Scientist: A phenylalanine near the end of the target chain, the first of an adjacent pair, stands out at this site. The target is a DUF2187 domain-containing protein from Enterococcus, and the binder is an 89-residue minibinder.

Target sequence: MKKEIILGQKYEVKPERFHRNMVGTAEKITNGGIIFRVESCELCDRETADAHNREITADYADVKQMVGETYFFS

Starting binder: NLNSYPMSPALKRKIRAAFKKQLGKDKKVSLKDIIKAMEEIQNIIMEALGLKPGKPTKAEQIRVSDIMQQNEEEIRQIAKSVVKEIRAQ

In silico complex, binder last:
């Protein structure tokens, strides 16, 4: 059973090309995966995010959880 | 020992100021502002490590991330304190 992804919602995601988890907004679901707009990433992944115009495709398995304002602190 | 980076009082004050700056602009607490504050904290830590001006290496960038992770709970408590302060106004 695939995890439900709600477009416009923010998720913690670990893209294959990143060293660390990022926070991204789910913008589109495609046959190749979910396109996320990068909202926040670690410094070590910033250059990679910028190289992809801060849009990163990830698989459903890469999505960890939905993020609200308190997520960063728990 | 090699992984330990306890935050100094001066560093904590800078981190608190970053949260106050980003979260206090319009007295609303938003995720976007929290994200911006966290990015500023990365820069503050780079500065504390002597990594500015200049472009840090990948290894230095990972060390900044590790320091953020090591101190995540303390950073979280500072943010919670700032949010509580703003909401009490």
């Amino acid at each position: 059973m695939k995890k439900e992804i709600i477009l416009g919602q923010k998720y913690e995601v670990k893209p294959e090309r990143f060293h660390r988890n990022m926070v991204g907004t789910a913008e589109k679901i495609t046959n190749g995966g979910i396109i996320f707009r990068v909202e926040s990433c670690e410094l070590c992944d910033r250059e990679t995010a910028d190289a992809h115009n801060r849009e990163i495709t990830a698989d459903y398995a890469d999505v960890k959880q939905m993020v609200g304002e308190t997520y960063f602190f728990s | 020992n090699l992984n330990s980076y306890p935050m100094s009082p001066a560093l904590k004050r800078k981190i608190r100021a970053a949260f106050k700056k980003q979260l206090g602009k319009d007295k609303k607490v938003s995720l976007k502002d929290i994200i911006k504050a966290m990015e500023e904290i990365q820069n503050i830590i780079m500065e504390a490590l002597g990594l500015k001006p200049g472009k840090p290496t990948k290894a230095e960038q990972i060390r900044v991330s590790d320091i953020m992770q090591q101190n995540e709970e303390e950073i979280r408590q500072i943010a919670k304190s700032v949010v509580k302060e703003i909401r009490a106004q």

How do they meet?

Colleague: The structures and every shift in binding come from computation, not measurement. The binder's second and third helices cover target Phe72 and Phe73, in a loop, and target Leu43 and Cys44, in a helix. Each round alters the best design so far, which we call the template.

Scientist: What does Ile34Trp + Ser65Glu + Glu72Val do?

Colleague: It ranks lower, so the start remains the template. Binder Ile34 rests against the target's phenylalanine pair, Ser65 hydrogen-bonds to target Glu42, and Glu72 has no steady partner. The variant cannot be placed reliably. Tryptophan may crowd the rings, or Glu65 may repel target Glu42, but the swaps cannot be separated.

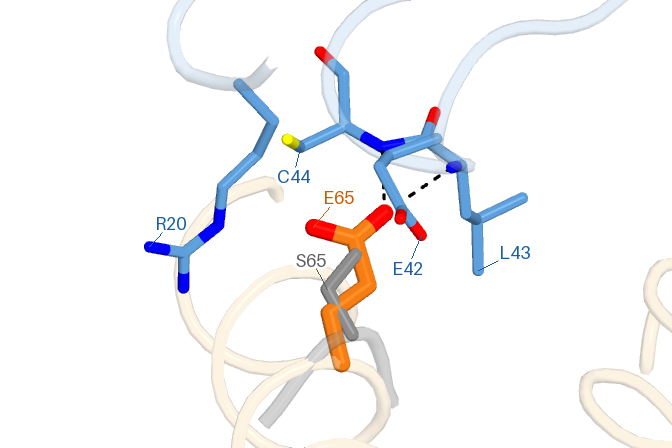
Binder Ser65Glu near target Arg20, Glu42, Leu43 and Cys44, with the old side chain gray, the new one orange and target residues blue. Here and below, any dashes link polar atoms that lie close in one sampled model; the discussion ignores those that don't recur across predictions.

Scientist: And Gln42Glu + Glu72Arg?

Colleague: That pair is expected to enhance affinity and becomes the template. In helix two, binder Gln42 hydrogen-bonds to the backbone of target Leu43. Its glutamate replacement leans on that leucine and forms a salt bridge with target Arg46, despite the like charge of the target's own Glu42 nearby. Binder Arg72 only grazes target Tyr71, while binder Met38 and Arg76 gain contact with target Phe72. Either swap could be responsible.

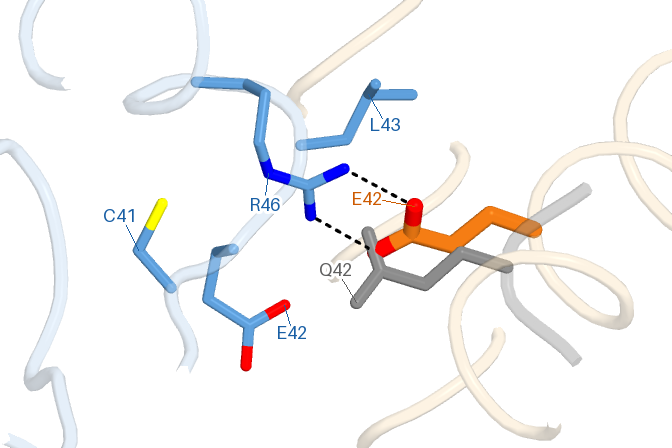
Binder Gln42Glu beside target Cys41, Glu42, Leu43 and Arg46.

Scientist: How about Gln61Tyr + Ala79Met, both in helix three?

Colleague: It comes out far behind in the prediction. Binder Gln61 lies against target Leu43 and Cys44, and Ala79 against the phenylalanines. Both swaps add bulk at occupied surfaces, so crowding is plausible, though no dependable structure emerges to show it.

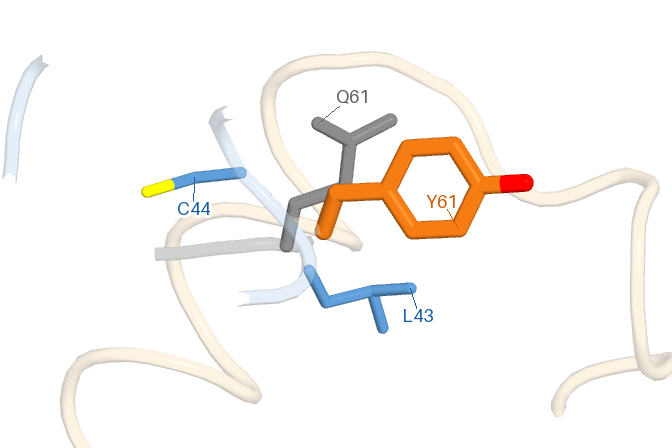
Binder Gln61Tyr with target Leu43 and Cys44.

Scientist: What happens with Phe19Ala + Ile34Lys + Gln61His?

Colleague: It ranks far lower, with no trustworthy placement. In the template, Phe19 of helix one just brushes target Phe72, while Ile34 covers both rings. Lysine would bring charge to that greasy patch, alanine might loosen the binder's fold, and histidine might fit target Leu43 and Cys44 less well than glutamine.

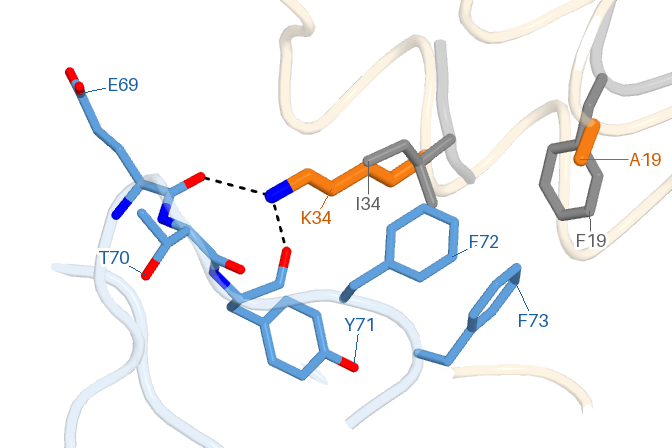
Binder Ile34Lys and Phe19Ala along the target stretch from Glu69 to Phe73.

Scientist: And Lys58Leu + Ser65Arg?

Colleague: These are expected to reduce affinity sharply. Binder Lys58 hydrogen-bonds to the backbone of target Cys44, which a leucine side chain cannot do. Arginine looks complementary to target Glu42, but may be too long for the space Ser65 occupies. Both are inferences, since the variant's position is uncertain.

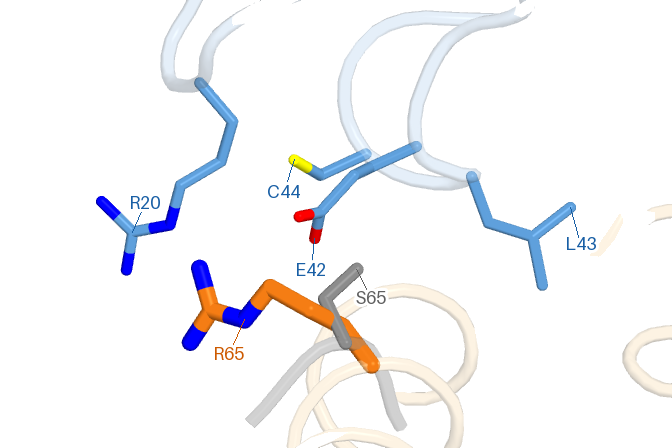
Binder Ser65Arg near target Arg20, Glu42, Leu43 and Cys44.

Scientist: Where does Leu31Gln + Arg76Met land?

Colleague: It ranks about level, and the template stays. Binder Leu31 contacts target Lys10 and makes a backbone hydrogen bond to target Glu69, whereas glutamine only skims that area. Met76 gives up arginine's hydrogen bond to the target Phe72 backbone but touches both rings, and binder Glu39 gains a salt bridge with target Arg46. Gains and losses may cancel.

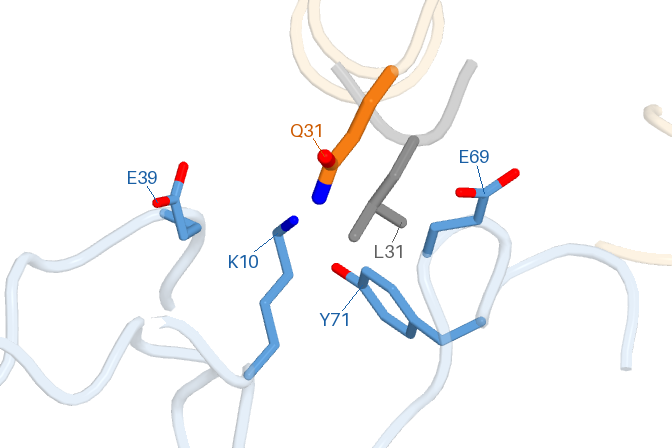
Binder Leu31Gln among target Lys10, Glu39, Glu69 and Tyr71.

Scientist: What about Glu42Asp alone?

Colleague: It comes out behind in the prediction, without a reliable bound arrangement. Aspartate keeps the charge but is one carbon shorter. Binder Glu42 reaches both target Leu43 and Arg46, so length probably matters here.

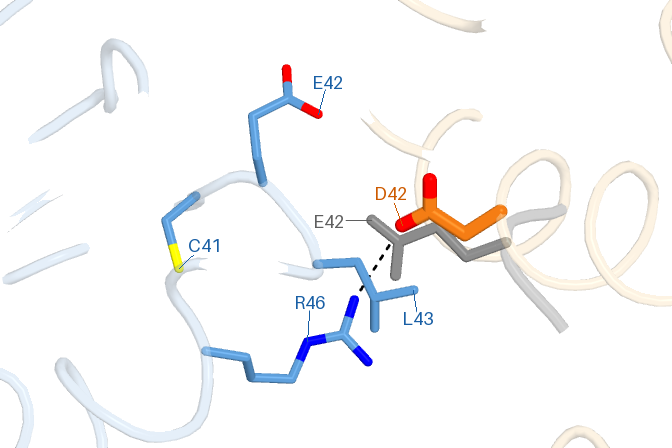
Binder Glu42Asp with target Cys41, Glu42, Leu43 and Arg46.

Scientist: Then Glu42Leu + Val83Thr?

Colleague: That ranks much lower, and its contacts cannot be read with confidence. Leucine cannot keep the salt bridge to target Arg46. Threonine puts a hydroxyl where binder Val83, in helix three, meets target Phe73. Either mismatch could contribute.

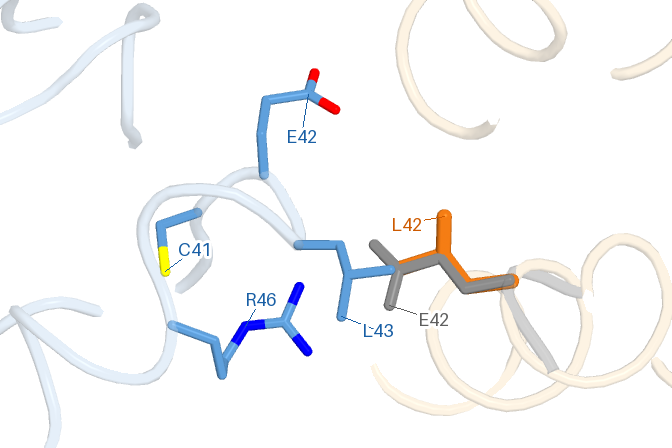
Binder Glu42Leu, laid onto the earlier design's pose, near target Glu42, Leu43 and Arg46.

Scientist: And Glu42Trp + Lys55Arg?

Colleague: It is expected to reduce affinity greatly, and no clear binding mode appears. Binder Lys55, in a loop, hardly reaches target Glu47, and arginine preserves its charge. Tryptophan replaces the partner of target Arg46 with a bulky ring, the bigger chemical change, though this round does not isolate it.

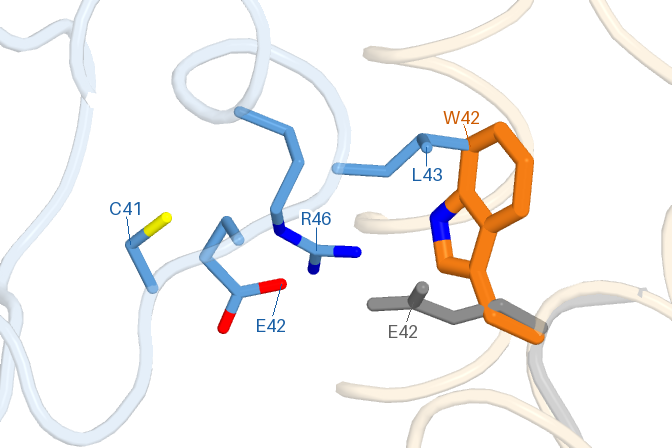
Binder Glu42Trp, overlaid on the earlier design's pose, beside target Glu42, Leu43 and Arg46.

Scientist: What comes of Met38Pro + Ile44Ala?

Colleague: It falls far behind in the prediction and cannot be positioned reliably. Binder Met38 sits against target Phe72, while Ile44 has no lasting target contact. Proline lacks the backbone hydrogen a helix needs, so it may distort helix two, and alanine could weaken the binder's internal packing.

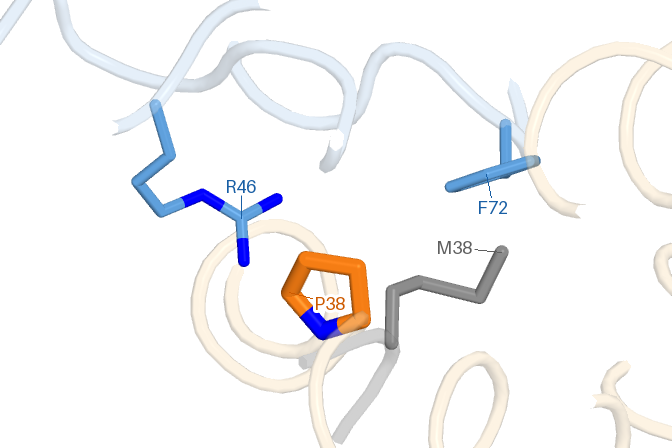
Binder Met38Pro with target Arg46 and Phe72.

Scientist: How does Ile35Ala fare?

Colleague: It ranks higher and is carried forward. In helix two, Ile35 presses on target Glu39 and Ser40, whereas alanine only grazes Ser40. Binder Arg76 gains contact with target Phe73, and the two chains' Glu42 residues no longer sit close. Removing a branched, greasy group from this polar surface may let the helix settle better.

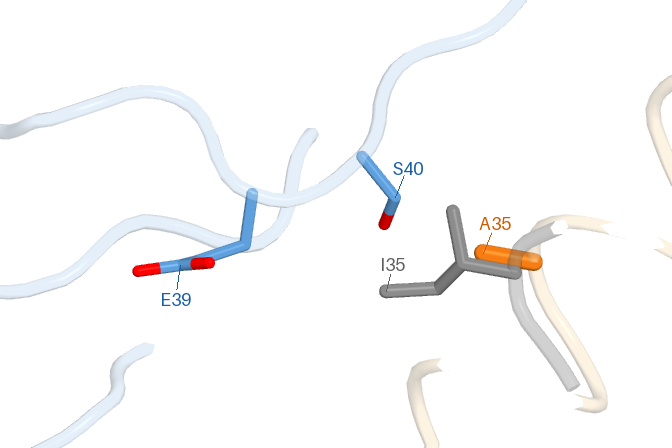
Binder Ile35Ala opposite target Glu39 and Ser40.

Scientist: And Gln69Glu + Arg76Lys, in helix three?

Colleague: They are expected to reduce affinity. Binder Glu69 turns a faint contact with target Arg20 into a salt bridge. Lys76 keeps arginine's contact with target Phe72, loses Phe73, and hydrogen-bonds to the target backbone at Ser74 instead of Phe72. Arginine's flat end may suit the rings better, and a new salt bridge evidently guarantees nothing.

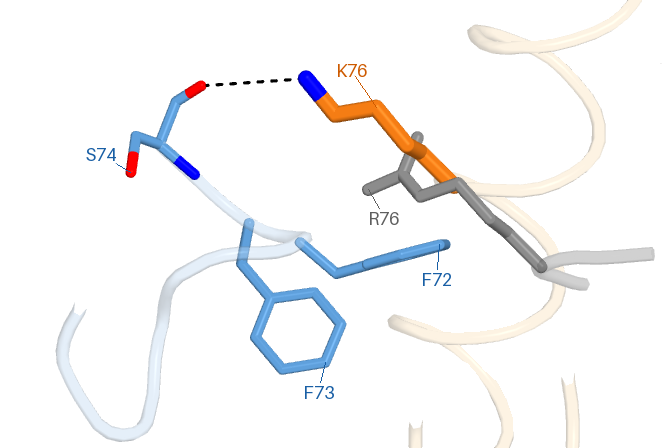
Binder Arg76Lys beside target Phe72, Phe73 and Ser74.

Scientist: What about Val64Met + Ser65Trp?

Colleague: It ranks far lower, with no credible pose. Binder Val64 touches target Leu43, next to the hydrogen bond between Ser65 and target Glu42. Both replacements are larger, suggesting limited room. That fits the glutamate and arginine variants at binder position 65, although those also carry other swaps.

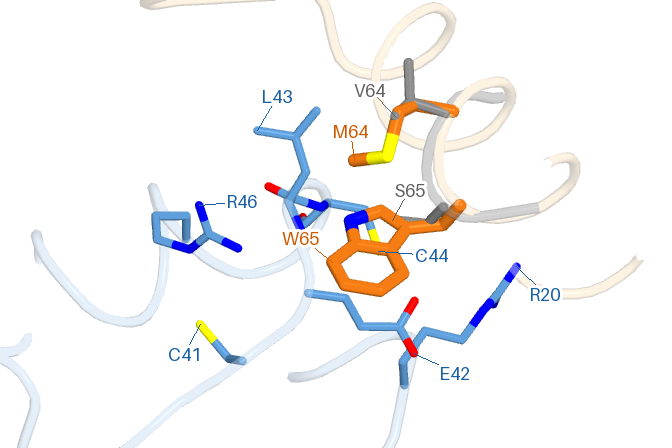
Binder Ser65Trp and Val64Met, laid onto the earlier design's pose, near target Arg20, Glu42, Leu43 and Cys44.

Scientist: And Leu31Phe + Ala79Leu?

Colleague: This comes out ahead in the prediction and becomes the template. Binder Leu31, in helix two, now engages only target Glu69. Phenylalanine keeps that backbone hydrogen bond and spreads across target Lys10, Val23, Glu39, Ser40, Tyr71 and Phe72. Leu79 meets the same two rings as alanine, with more nonpolar surface. Better filling at either position may explain the gain.

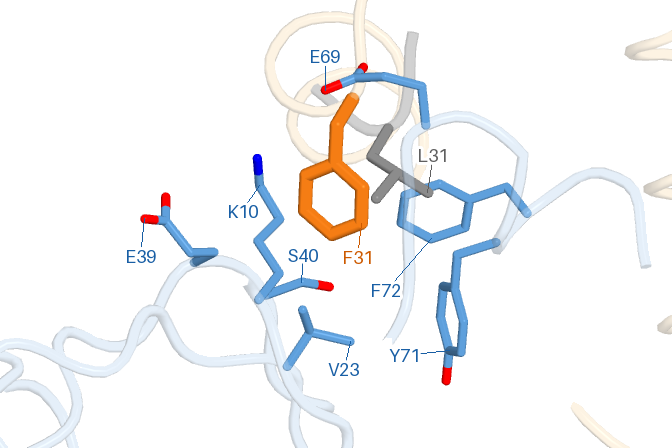
Binder Leu31Phe among target Lys10, Val23, Glu39, Ser40, Glu69, Tyr71 and Phe72.

Scientist: What does Ile34Leu + Asp66Gln give?

Colleague: It ranks lower. Leucine still contacts both target phenylalanines, but binder Asp66's salt bridge to target Arg20 dwindles to a glancing touch with glutamine. The lost charge may matter, as may leucine's different branching.

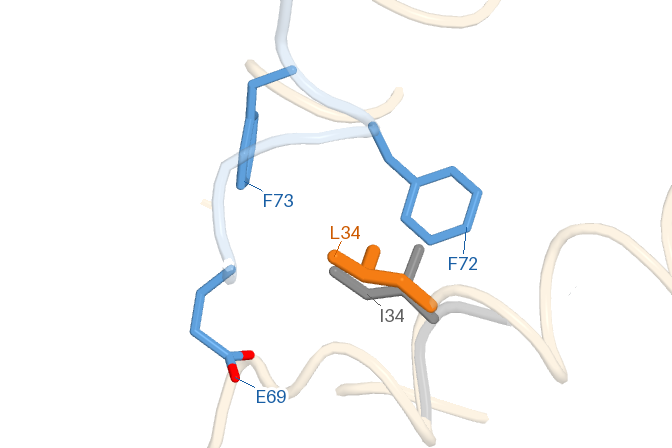
Binder Ile34Leu with target Glu69, Phe72 and Phe73.

Scientist: How about Glu39Gln + Lys58Tyr?

Colleague: The pair is expected to reduce affinity by a wide margin. Binder residue 39 still lies against target Arg46, but without a complementary charge. Tyr58 contacts and hydrogen-bonds to target His19, giving up lysine's bond to the target Cys44 backbone. The new contacts apparently do not repay the losses.

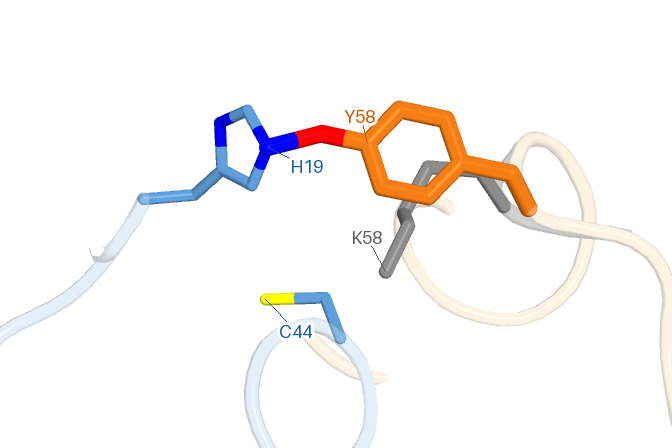
Binder Lys58Tyr near target His19 and Cys44.

Scientist: And Ser30Glu + Ile34Met?

Colleague: Predicted affinity is essentially unchanged, so neither is kept. Binder residue 30, in a loop, scarcely meets target Glu69 either way. Methionine covers the phenylalanine pair as isoleucine does, suggesting that a flexible nonpolar chain is tolerated. Binder Lys55 gains a salt bridge to target Glu47, with no net benefit.

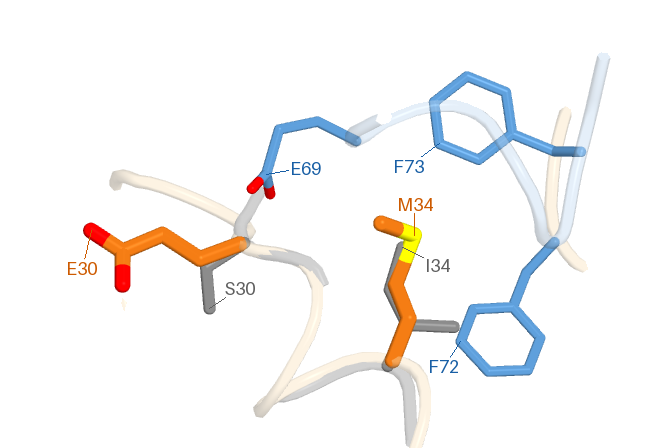
Binder Ile34Met and Ser30Glu beside target Glu69, Phe72 and Phe73.

Scientist: What happens with Ala35Gln + Gln61Phe + Arg76His?

Colleague: It comes out far behind in the prediction, its placement unresolved. Binder Ala35 now touches target Phe72, and Gln61 target Leu43 and Cys44, so larger residues may crowd both spots. Histidine may also fall short of target Phe73 and Ser74, which Arg76 reaches.

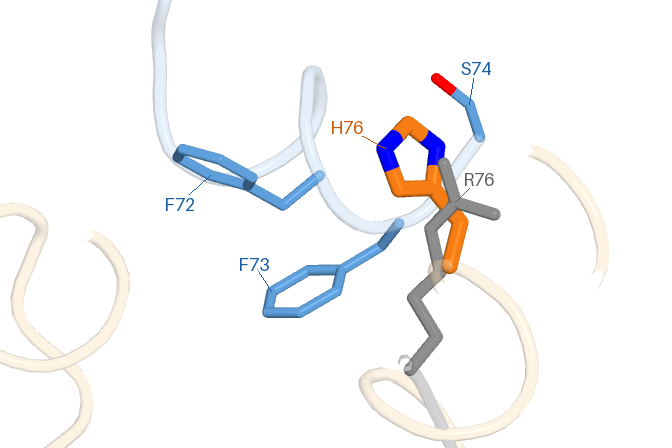
Binder Arg76His with target Phe72, Phe73 and Ser74.

Scientist: And Glu42Gln + Asp66Glu + Val83Ile?

Colleague: It ranks higher and becomes the template. Back to glutamine, binder residue 42 loses its salt bridge with target Arg46 but hydrogen-bonds to the backbone of target Cys41 as well as Leu43. A neutral amide both donates and accepts hydrogen bonds, and may sit more easily against target Glu42. Binder Glu66 loses aspartate's salt bridge and merely brushes target Arg20, while Ile83 keeps valine's contact with target Phe73. No single swap can take the credit.

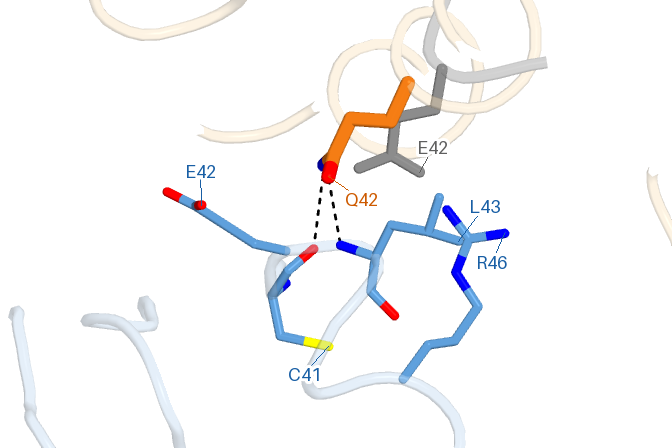
Binder Glu42Gln beside target Cys41, Glu42, Leu43 and Arg46.

Scientist: Which design is best overall?

Colleague: That one, which ranks far higher than the start and has a confidently predicted interface. It differs from the start by Leu31Phe + Ile35Ala + Asp66Glu + Glu72Arg + Ala79Leu + Val83Ile.

Final binder: NLNSYPMSPALKRKIRAAFKKQLGKDKKVSFKDIAKAMEEIQNIIMEALGLKPGKPTKAEQIRVSEIMQQNREEIRQILKSVIKEIRAQ

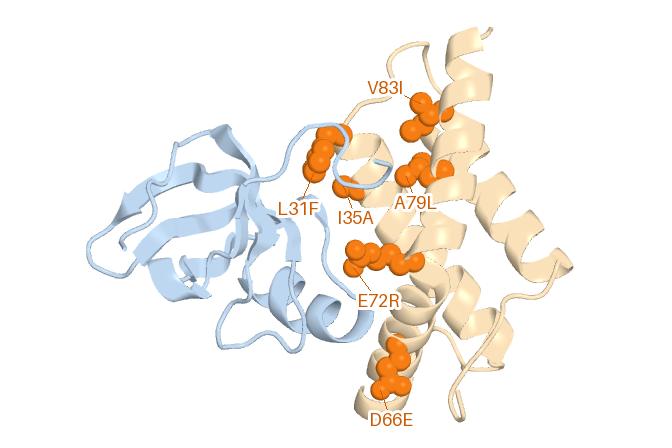
The whole final complex, with the target pale blue, the binder pale orange and side chains that differ from the start as orange spheres.

Scientist: So what does this target want from a binder?

Colleague: The predictions favor nonpolar cover for target Phe72 and Phe73, supplied by binder Phe31, Ile34, Met38, Leu79 and Ile83, with Arg76 reaching the neighboring target backbone. They favor a small residue at binder position 35, the only gain traced to a single swap.

Around target Leu43 and Cys44, they favor packing from binder Met46, Gln61, Ile62 and Val64, edged by hydrogen bonds. Glutamine or glutamate at binder position 42 and lysine at 58 reach the target backbone, while the small Ser65 pairs with target Glu42.

They argue against shortening binder residue 42 to aspartate. Less certainly, because these swaps come in combinations, they disfavor hydrophobic residues at 42, lysine or tryptophan at 34, rings at 61, bulk at 65, replacing Lys58, and proline within helix two.